Mutating a minibinder against TnpV

The target is the TnpV protein from Christensenellaceae.

Target sequence: MSRIKINESKIGRYGRMRLVFIKEHRKDLYTELLFSGSLEDYLCELNKEVLDRIWEYTCQIAKEQGIDEELKAHDQMAWVGTMNAIKAQAEEVILNEIIRE

Starting binder sequence: SDRHQRRLPRHLGAGRRTPAARRASIRRFARHFRALLARLRRLRRRLAASSDGSERRELREDIEETEEQIRNLRALLDRLGAEAGVDWRRQ

Folding the sequences together gives this model.
């Protein structure tokens, strides 16, 4: 009762990152979510949104760079390396837009 | 366009449209505030009675967390009370 428990597995990686950030830098938001009983649902929804945004941005960048199924079939190692780099770029952008605000 | 706006938590705004809903939220937060004060008193009594180093360390951490929650919830209640024209301490 006096201690609120969050299922850290359920809220996901980005939910956990957001939780750390709002506890330190957005105490107003954290407190309202905690005592309204909405914290876990908020973090779950945010994790899903971040995952969707990363996927969409990765696909957009890949399309703009001409990365397609033909490259994958022709040179799978180059395709994997390029997609991993694009995903990392997309992730950093989305983290700054959503998690660290 | 709608996807770029989905980072905002919409459920926090929906429950604040009516004065009655605002007052209900304030009452709920005020009950939590009083419960935190009671918890803090219990933790302080337990610390005063404890001689186990591991237990004392855990109690000090819990006390610090509870004190922070009290400060944060008081600030929230002061703001919500002012916005609603309600003395939250009387709720």
């Amino acid at each position: 009762m006096s201690r609120i428990k969050i299922n850290e597995s359920k809220i996901g990686r980005y939910g956990r990152m957001r939780l750390v950030f709002i506890k330190e830098h957005r105490k107003d938001l954290y407190t309202e979510l905690l005592f309204s009983g909405s914290l876990e649902d908020y973090l779950c929804e945010l994790n899903k949104e971040v995952l969707d945004r990363i996927w969409e941005y990765t696909c957009q960048i890949a399309k703009e760079q001409g990365i397609d199924e033909e490259l994958k079939a022709h040179d799978q190692m180059a395709w994997v390396g390029t997609m991993n780099a694009i995903k990392a770029q997309a992730e950093e952008v989305i983290l700054n837009e959503i998690i660290r605000e | 366009s709608d996807r770029h706006q989905r980072r905002l938590p919409r459920h926090l705004g929906a429950g604040r449209r009516t004065p009655a809903a605002r007052r209900a939220s304030i009452r709920r937060f005020a009950r939590h505030f009083r419960a935190l004060l009671a918890r803090l008193r219990r933790l302080r009594r337990r610390l005063a009675a404890s001689s186990d180093g591991s237990e004392r360390r855990e109690l000090r951490e819990d006390i610090e967390e509870t004190e922070e929650q009290i400060r944060n919830l008081r600030a929230l209640l002061d703001r919500l009370g002012a916005e609603a024209g309600v003395d939250w301490r009387r709720q």

All the structures and effects described here are model predictions, and none has been tested in the lab.

What is the verdict on P9D with F29E? In the starting design, our template for now, Pro9 in the first helix rests on the target's Tyr42, and Phe29 in the second lies against its Phe35 and Ser36. The prediction is strongly detrimental, and the mutant has no reliable docked position. Both mutations put a charge where a nonpolar ring met an aromatic one, so either could be responsible.

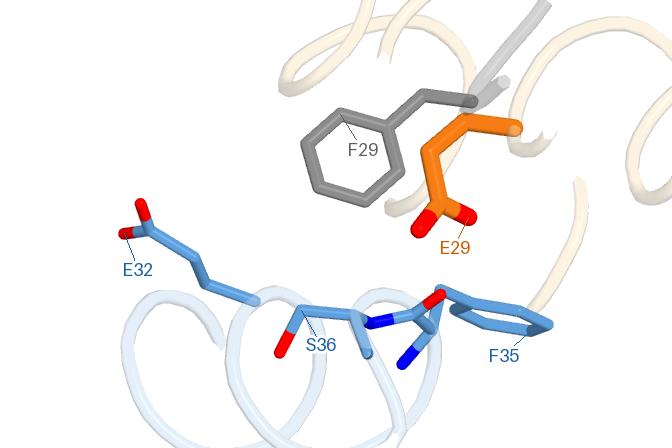
F29E near the target's Glu32, Phe35 and Ser36, with the old side chain in gray, the new one in orange and target residues in blue. The close-ups each come from a single predicted structure, whose polar contacts are dashed; the description keeps to bonds found in a majority of the models.

True or false: H4Y with L76N would outperform the template? The binder's His4 has a backbone hydrogen bond to the target's Arg53, while Leu76, in the third helix, covers the target's Thr31 and Glu32. False, it is predicted to underperform badly, with no convincing pose. Asparagine may be too short and polar to replace the leucine, though the tyrosine could also contribute.

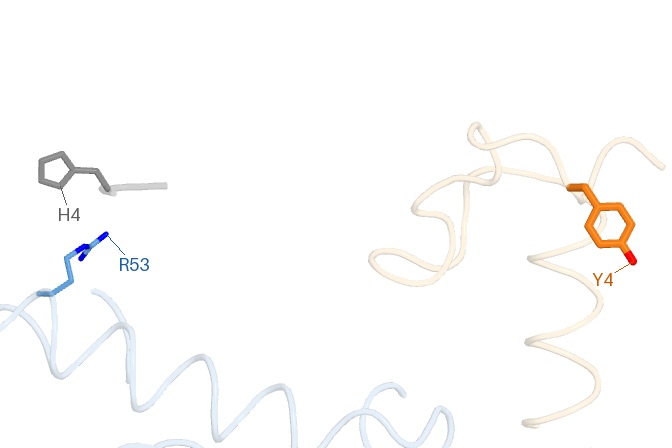
H4Y laid onto the template's pose, near the target's Arg53.

Consider R39Q with L73F. Does it raise, lower or preserve binding? The binder's Arg39, in the second helix, sits close to the like charge of the target's Arg3, and Leu73, in the third, fits against the target's Thr31 and Phe35. It lowers predicted binding sharply, leaving the placement uncertain. Removing a repulsion ought to help, so I suspect the phenylalanine is too bulky for the leucine's space.

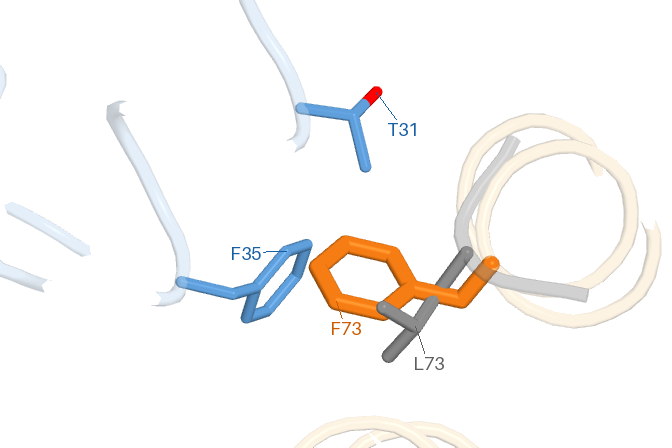
L73F laid onto the template's pose, beside the target's Thr31 and Phe35.

Is binding impaired by R3M with F29R? The binder's Arg3 hydrogen bonds through its backbone to the target's Arg53, and Phe29 lies on the target's Phe35 and Ser36. Yes, the model has it severely impaired and cannot dock the mutant with confidence. Methionine can offer the same backbone bond, which points toward the loss of the Phe29 ring.

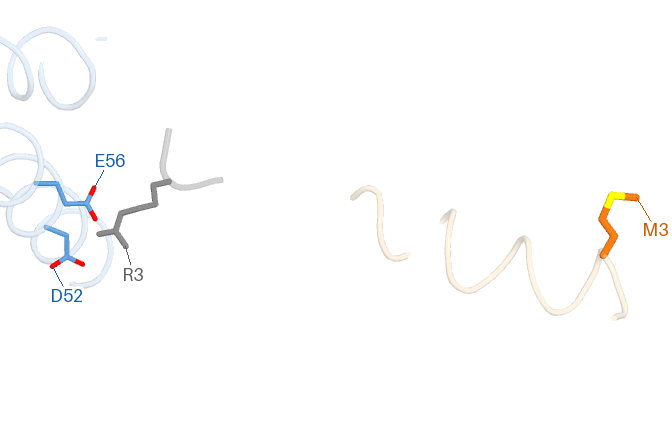
R3M laid onto the template's pose, with the target's Asp52 and Glu56.

Would ordering F29K with E65D give me a better binder? This again replaces the ring beside the target's Phe35, and shortens a third-helix glutamate that has no lasting target contact. No, I should expect a far worse one, again without a dependable pose. Glutamate, arginine and lysine at binder position 29 have now all accompanied large losses. None was tested alone, but together they suggest that this patch needs a hydrophobic partner.

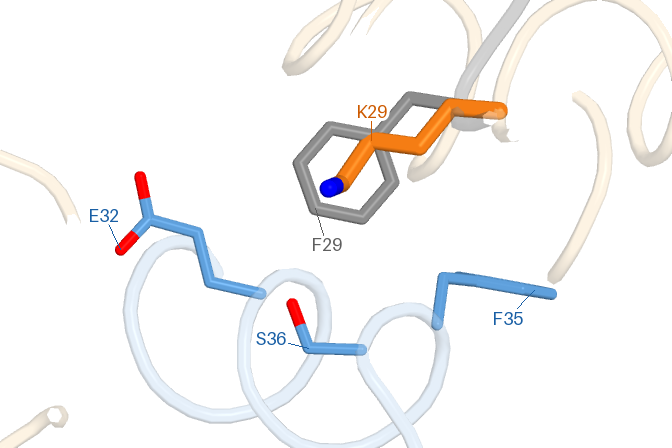
F29K near the target's Glu32, Phe35 and Ser36.

How do R7K and R79Y fare together? The binder's Arg7, in the first helix, is near the target's positive Arg53, and Arg79, in the third, only grazes its Glu32. The predicted verdict is detrimental. Neither new side chain holds on to the target, and the binder's Gln69 loses its packing on the target's Phe35. That may weaken the hydrophobic patch, although the contacts do not show which mutation causes it.

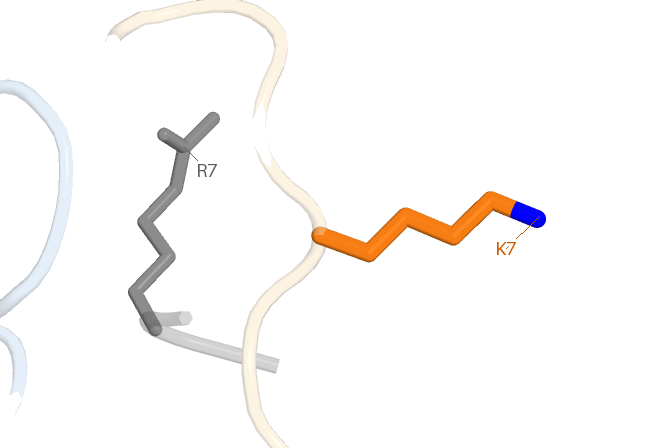
R7K with the old binder laid onto the new pose, and no target residue close enough to draw.

True or false: H11V with R39D would beat the template? The binder's His11, in the first helix, leans on the target's Ser38 and Tyr42, and Arg39 faces the target's Arg3. True, it is predicted to bind better, and it becomes the template. Val11 meets the target's Leu29, while Asp39 packs against the target's Ser2 and hydrogen bonds to its backbone. The binder's Ala35 and Leu36 also engage this N-terminal stretch, though Leu12 leaves the target's Leu33. Reversing the charge plausibly lets the target's positive tail settle against the second helix, but the valine may share the credit.

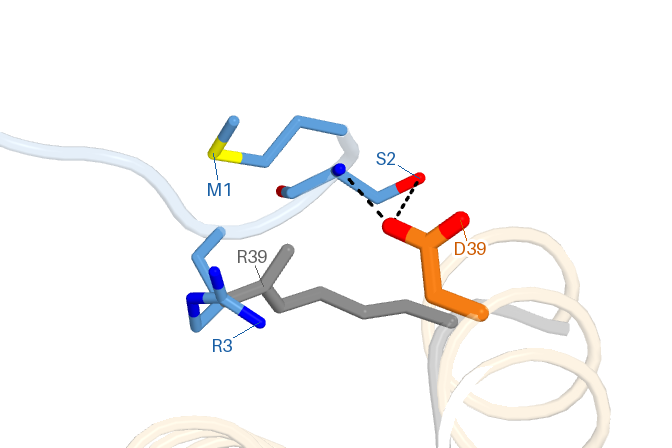
R39D with the target's Met1, Ser2 and Arg3.

Consider H4E with R16W. Does binding rise, fall or hold? In the new template, neither His4 nor the loop residue Arg16 keeps a steady contact with the target. Predicted binding rises greatly, and both mutations are carried forward. The pose shifts, with Glu4 forming a salt bridge to the target's Arg18 and both packing on and hydrogen bonding to its Tyr42, despite the like charge of its Glu101 nearby. Trp16 rests on the target's Glu32, the binder's Ser1 bonds to the target's Glu101, and Pro9 loses its contacts. Two idle positions now have partners, which probably explains the gain.

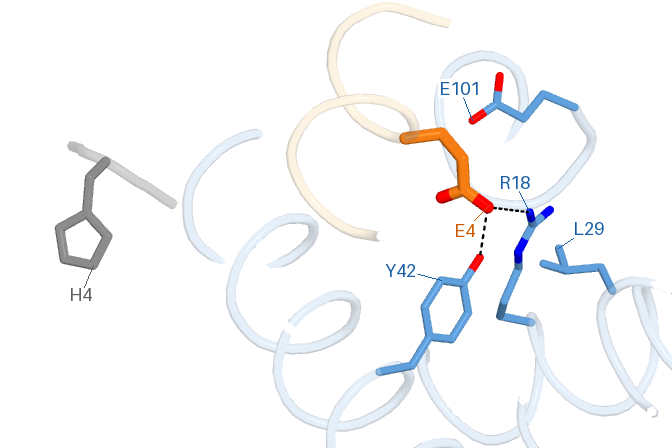
H4E with the old binder laid onto the new pose, among the target's Arg18, Leu29, Tyr42 and Glu101.

Does L80K impair binding? Leu80, in the binder's third helix, has no regular partner on the target. Yes, the model predicts weaker binding. Lys80 does make a salt bridge with the target's Glu32, but the binder's Glu4 lets go of the target's Tyr42 and picks up its Arg26. An exposed salt bridge is often worth little, and this one apparently cannot pay for the rearrangement elsewhere.

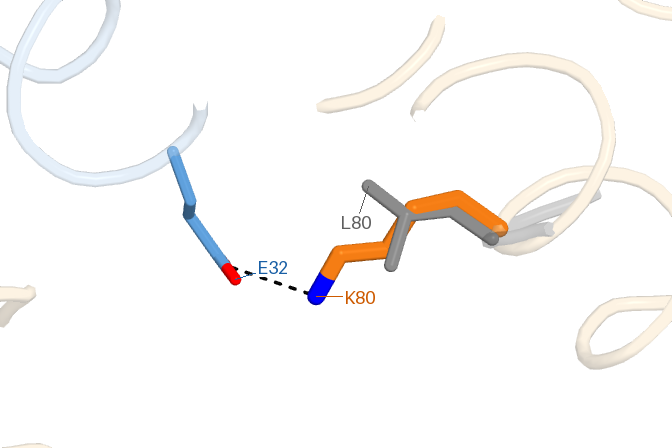
L80K beside the target's Glu32.

Would ordering P9A get me a better binder? Since the pose shifted, Pro9 has had no stable target contact. Yes, a better one by prediction, and Ala9 joins the template. The alanine makes no steady contact either, while the binder's Ser1 gains a backbone hydrogen bond to the target's Glu101. The benefit is probably structural: proline lacks the backbone NH that a helix needs, and alanine may steady the first helix for its neighbors.

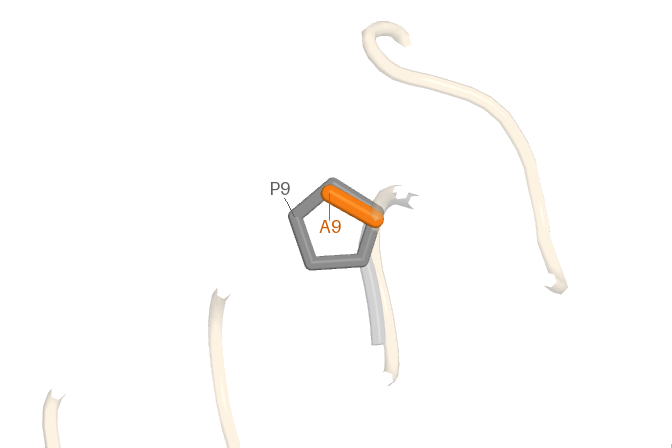
P9A, with no target residue close enough to draw.

What is the verdict on R28I with R79M? Arg28, in the binder's second helix, brushes the target's Phe35 and Ser36, and Arg79 now packs and forms a salt bridge with its Asp28. The prediction is neutral, so the template stays. Ile28 and Met79 make only glancing contacts, but the binder's Arg10 gains a salt bridge to the target's Glu49. Either the bridge to Asp28 matters little or gains elsewhere offset its loss.

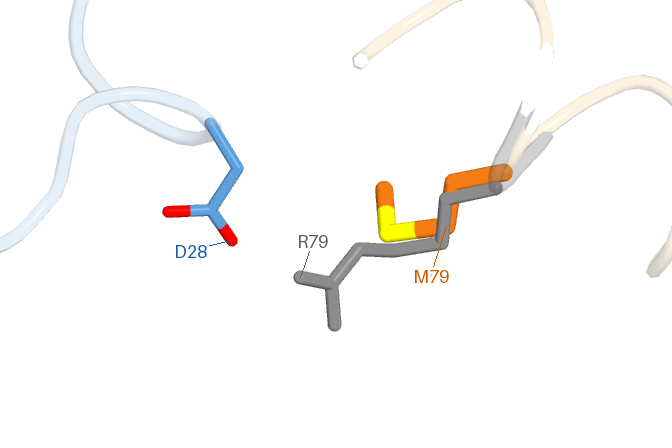
R79M next to the target's Asp28.

True or false: W16Q with R28G would outdo the template? By now Trp16 only skims the target's Glu32, and Arg28 still has just its light touch on the target's Phe35 and Ser36. False, it is expected to underperform. Gln16 hydrogen bonds to Glu32, but the binder's Arg22 and Phe29 lose their contacts with that same residue, and Gly28 has no steady partner. Isoleucine at position 28 appeared tolerable, so glycine may be loosening the helix, though losing the tryptophan could matter too.

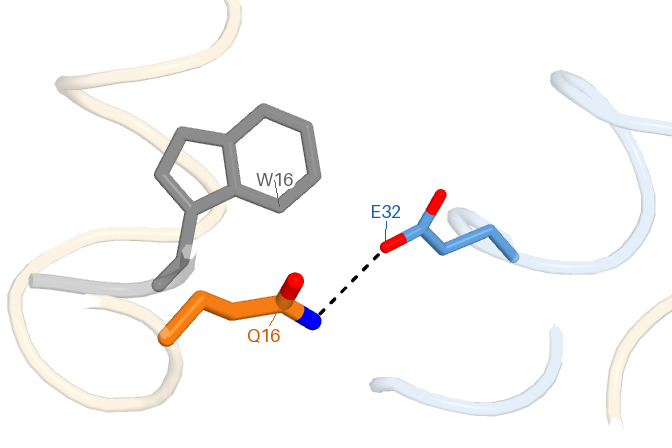
W16Q beside the target's Glu32.

Consider R7Y with N72S. Does it strengthen, weaken or preserve binding? The binder's Arg7 now lies across the target's Tyr42 and Leu46 and forms a salt bridge with its Glu49, while Asn72, in the third helix, touches the target's Thr31. It weakens binding in the model. Ser72 still reaches Thr31 and Tyr7 keeps the packing, but the salt bridge becomes a hydrogen bond, and the binder's Glu4 comes off the target's Tyr42. Arginine's combination of reach and charge may be hard to replace here.

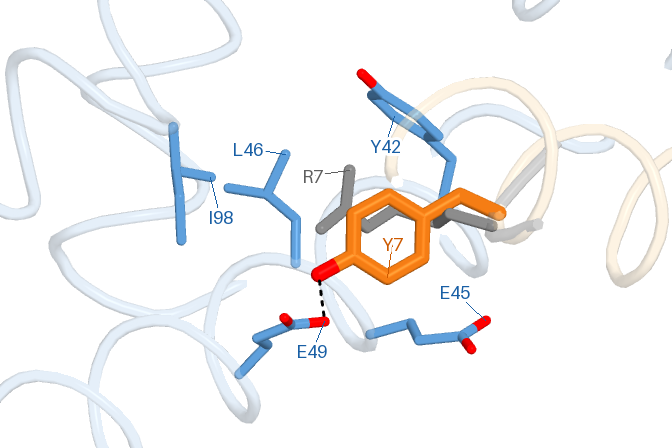
R7Y among the target's Tyr42, Glu45, Leu46, Glu49 and Ile98.

Is binding impaired by R3A with E65D? The binder's Arg3 packs on the target's Glu49 and Arg53, attracted by one and repelled by the other, and Glu65 now forms salt bridges with the target's Arg3 and Lys5. No, predicted binding is preserved, and the template is unchanged. Ala3 loses contact, and Asp65 only just reaches the target's Arg3. Perhaps the attraction and repulsion at binder position 3 roughly cancel, and the glutamate's bridges are too exposed to add much.

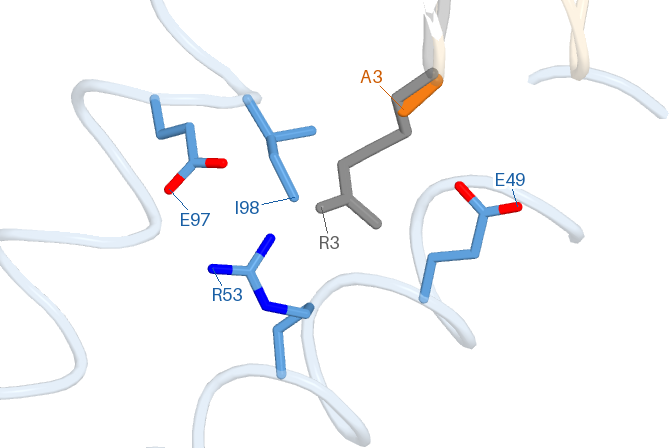
R3A near the target's Glu49, Arg53, Glu97 and Ile98.

Would I get a better binder by ordering A75P with L76E? In the third helix, Ala75 lightly touches the target's Asp28, and Leu76 spans its Asp28, Thr31 and Glu32. No, the model expects a worse one. Glu76 keeps the contact with Thr31 but sits near the negative Glu32, Pro75 has no partner, and the binder's Asn72 and Leu73 both slip off Thr31. Charge repulsion and a proline-distorted helix are both plausible causes.

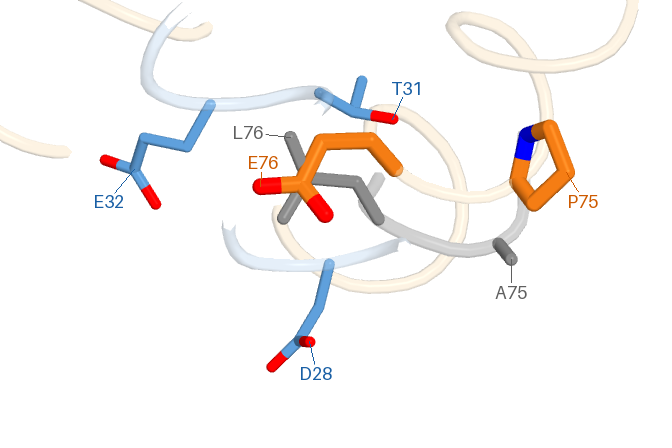
L76E and A75P with the target's Asp28, Thr31 and Glu32.

What is the verdict on E4L with G15D? The binder's Glu4 holds the target's Arg18 and Tyr42 while sitting near its Glu101, and Gly15, in the loop, has no steady contact. The pair is predicted to be detrimental. Leu4 packs on Tyr42 and Glu101 but can form neither the salt bridge nor the hydrogen bond, and Asp15 finds no partner. Those polar bonds seem worth more than relief from Glu101, although replacing a flexible loop glycine may also carry a cost.

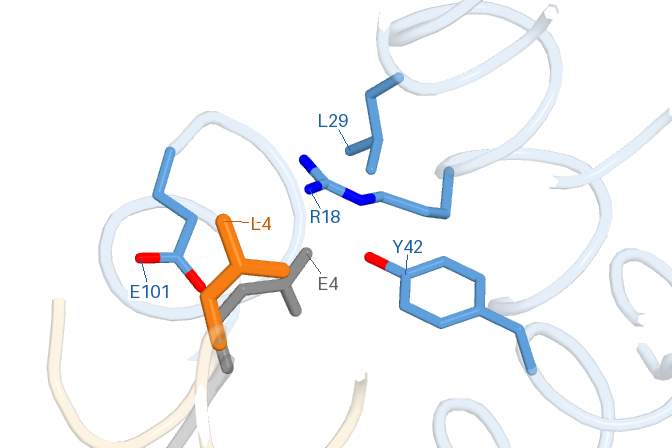
E4L among the target's Arg18, Leu29, Tyr42 and Glu101.

The best design overall carries H4E, P9A, H11V, R16W and R39D. It has a confidently modelled interface and is predicted to bind far better than the starting design.

Final binder sequence: SDREQRRLARVLGAGWRTPAARRASIRRFARHFRALLADLRRLRRRLAASSDGSERRELREDIEETEEQIRNLRALLDRLGAEAGVDWRRQ

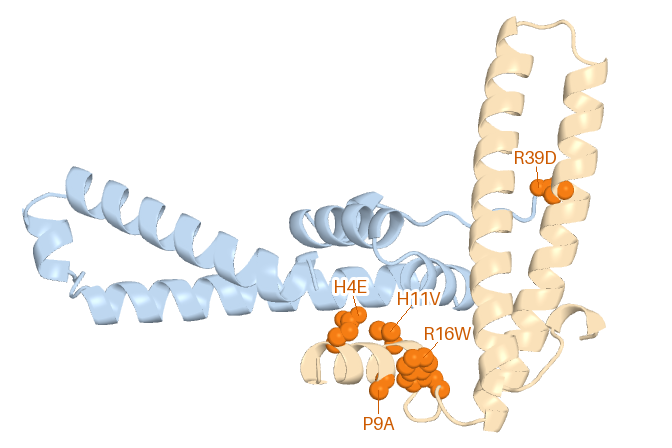
The whole final complex, with the target in pale blue, the binder in pale orange and the side chains that differ from the start as orange spheres.

Since most mutations came in pairs, the lessons for single positions are inferences. The predictions favor hydrophobic cover for the target's Thr31 and Phe35, supplied by the binder's Phe29, Leu36, Leu73 and Leu76. Around the target's Tyr42, they favor a glutamate at binder position 4 that also reaches the target's Arg18, an arginine at 7 that reaches its Glu49, and a compact valine at 11. For the target's N-terminal tail, they favor aspartate over arginine at binder position 39. Alanine suits position 9, and tryptophan is worth keeping at 16, while the arginines at 3, 28 and 79 look replaceable.

The predictions argue against charge at binder position 29, a bulky ring at 73, polar side chains at 76, and proline or glycine within the helices. They also discourage adding a surface salt bridge at the expense of Glu4's hold on the target's Tyr42.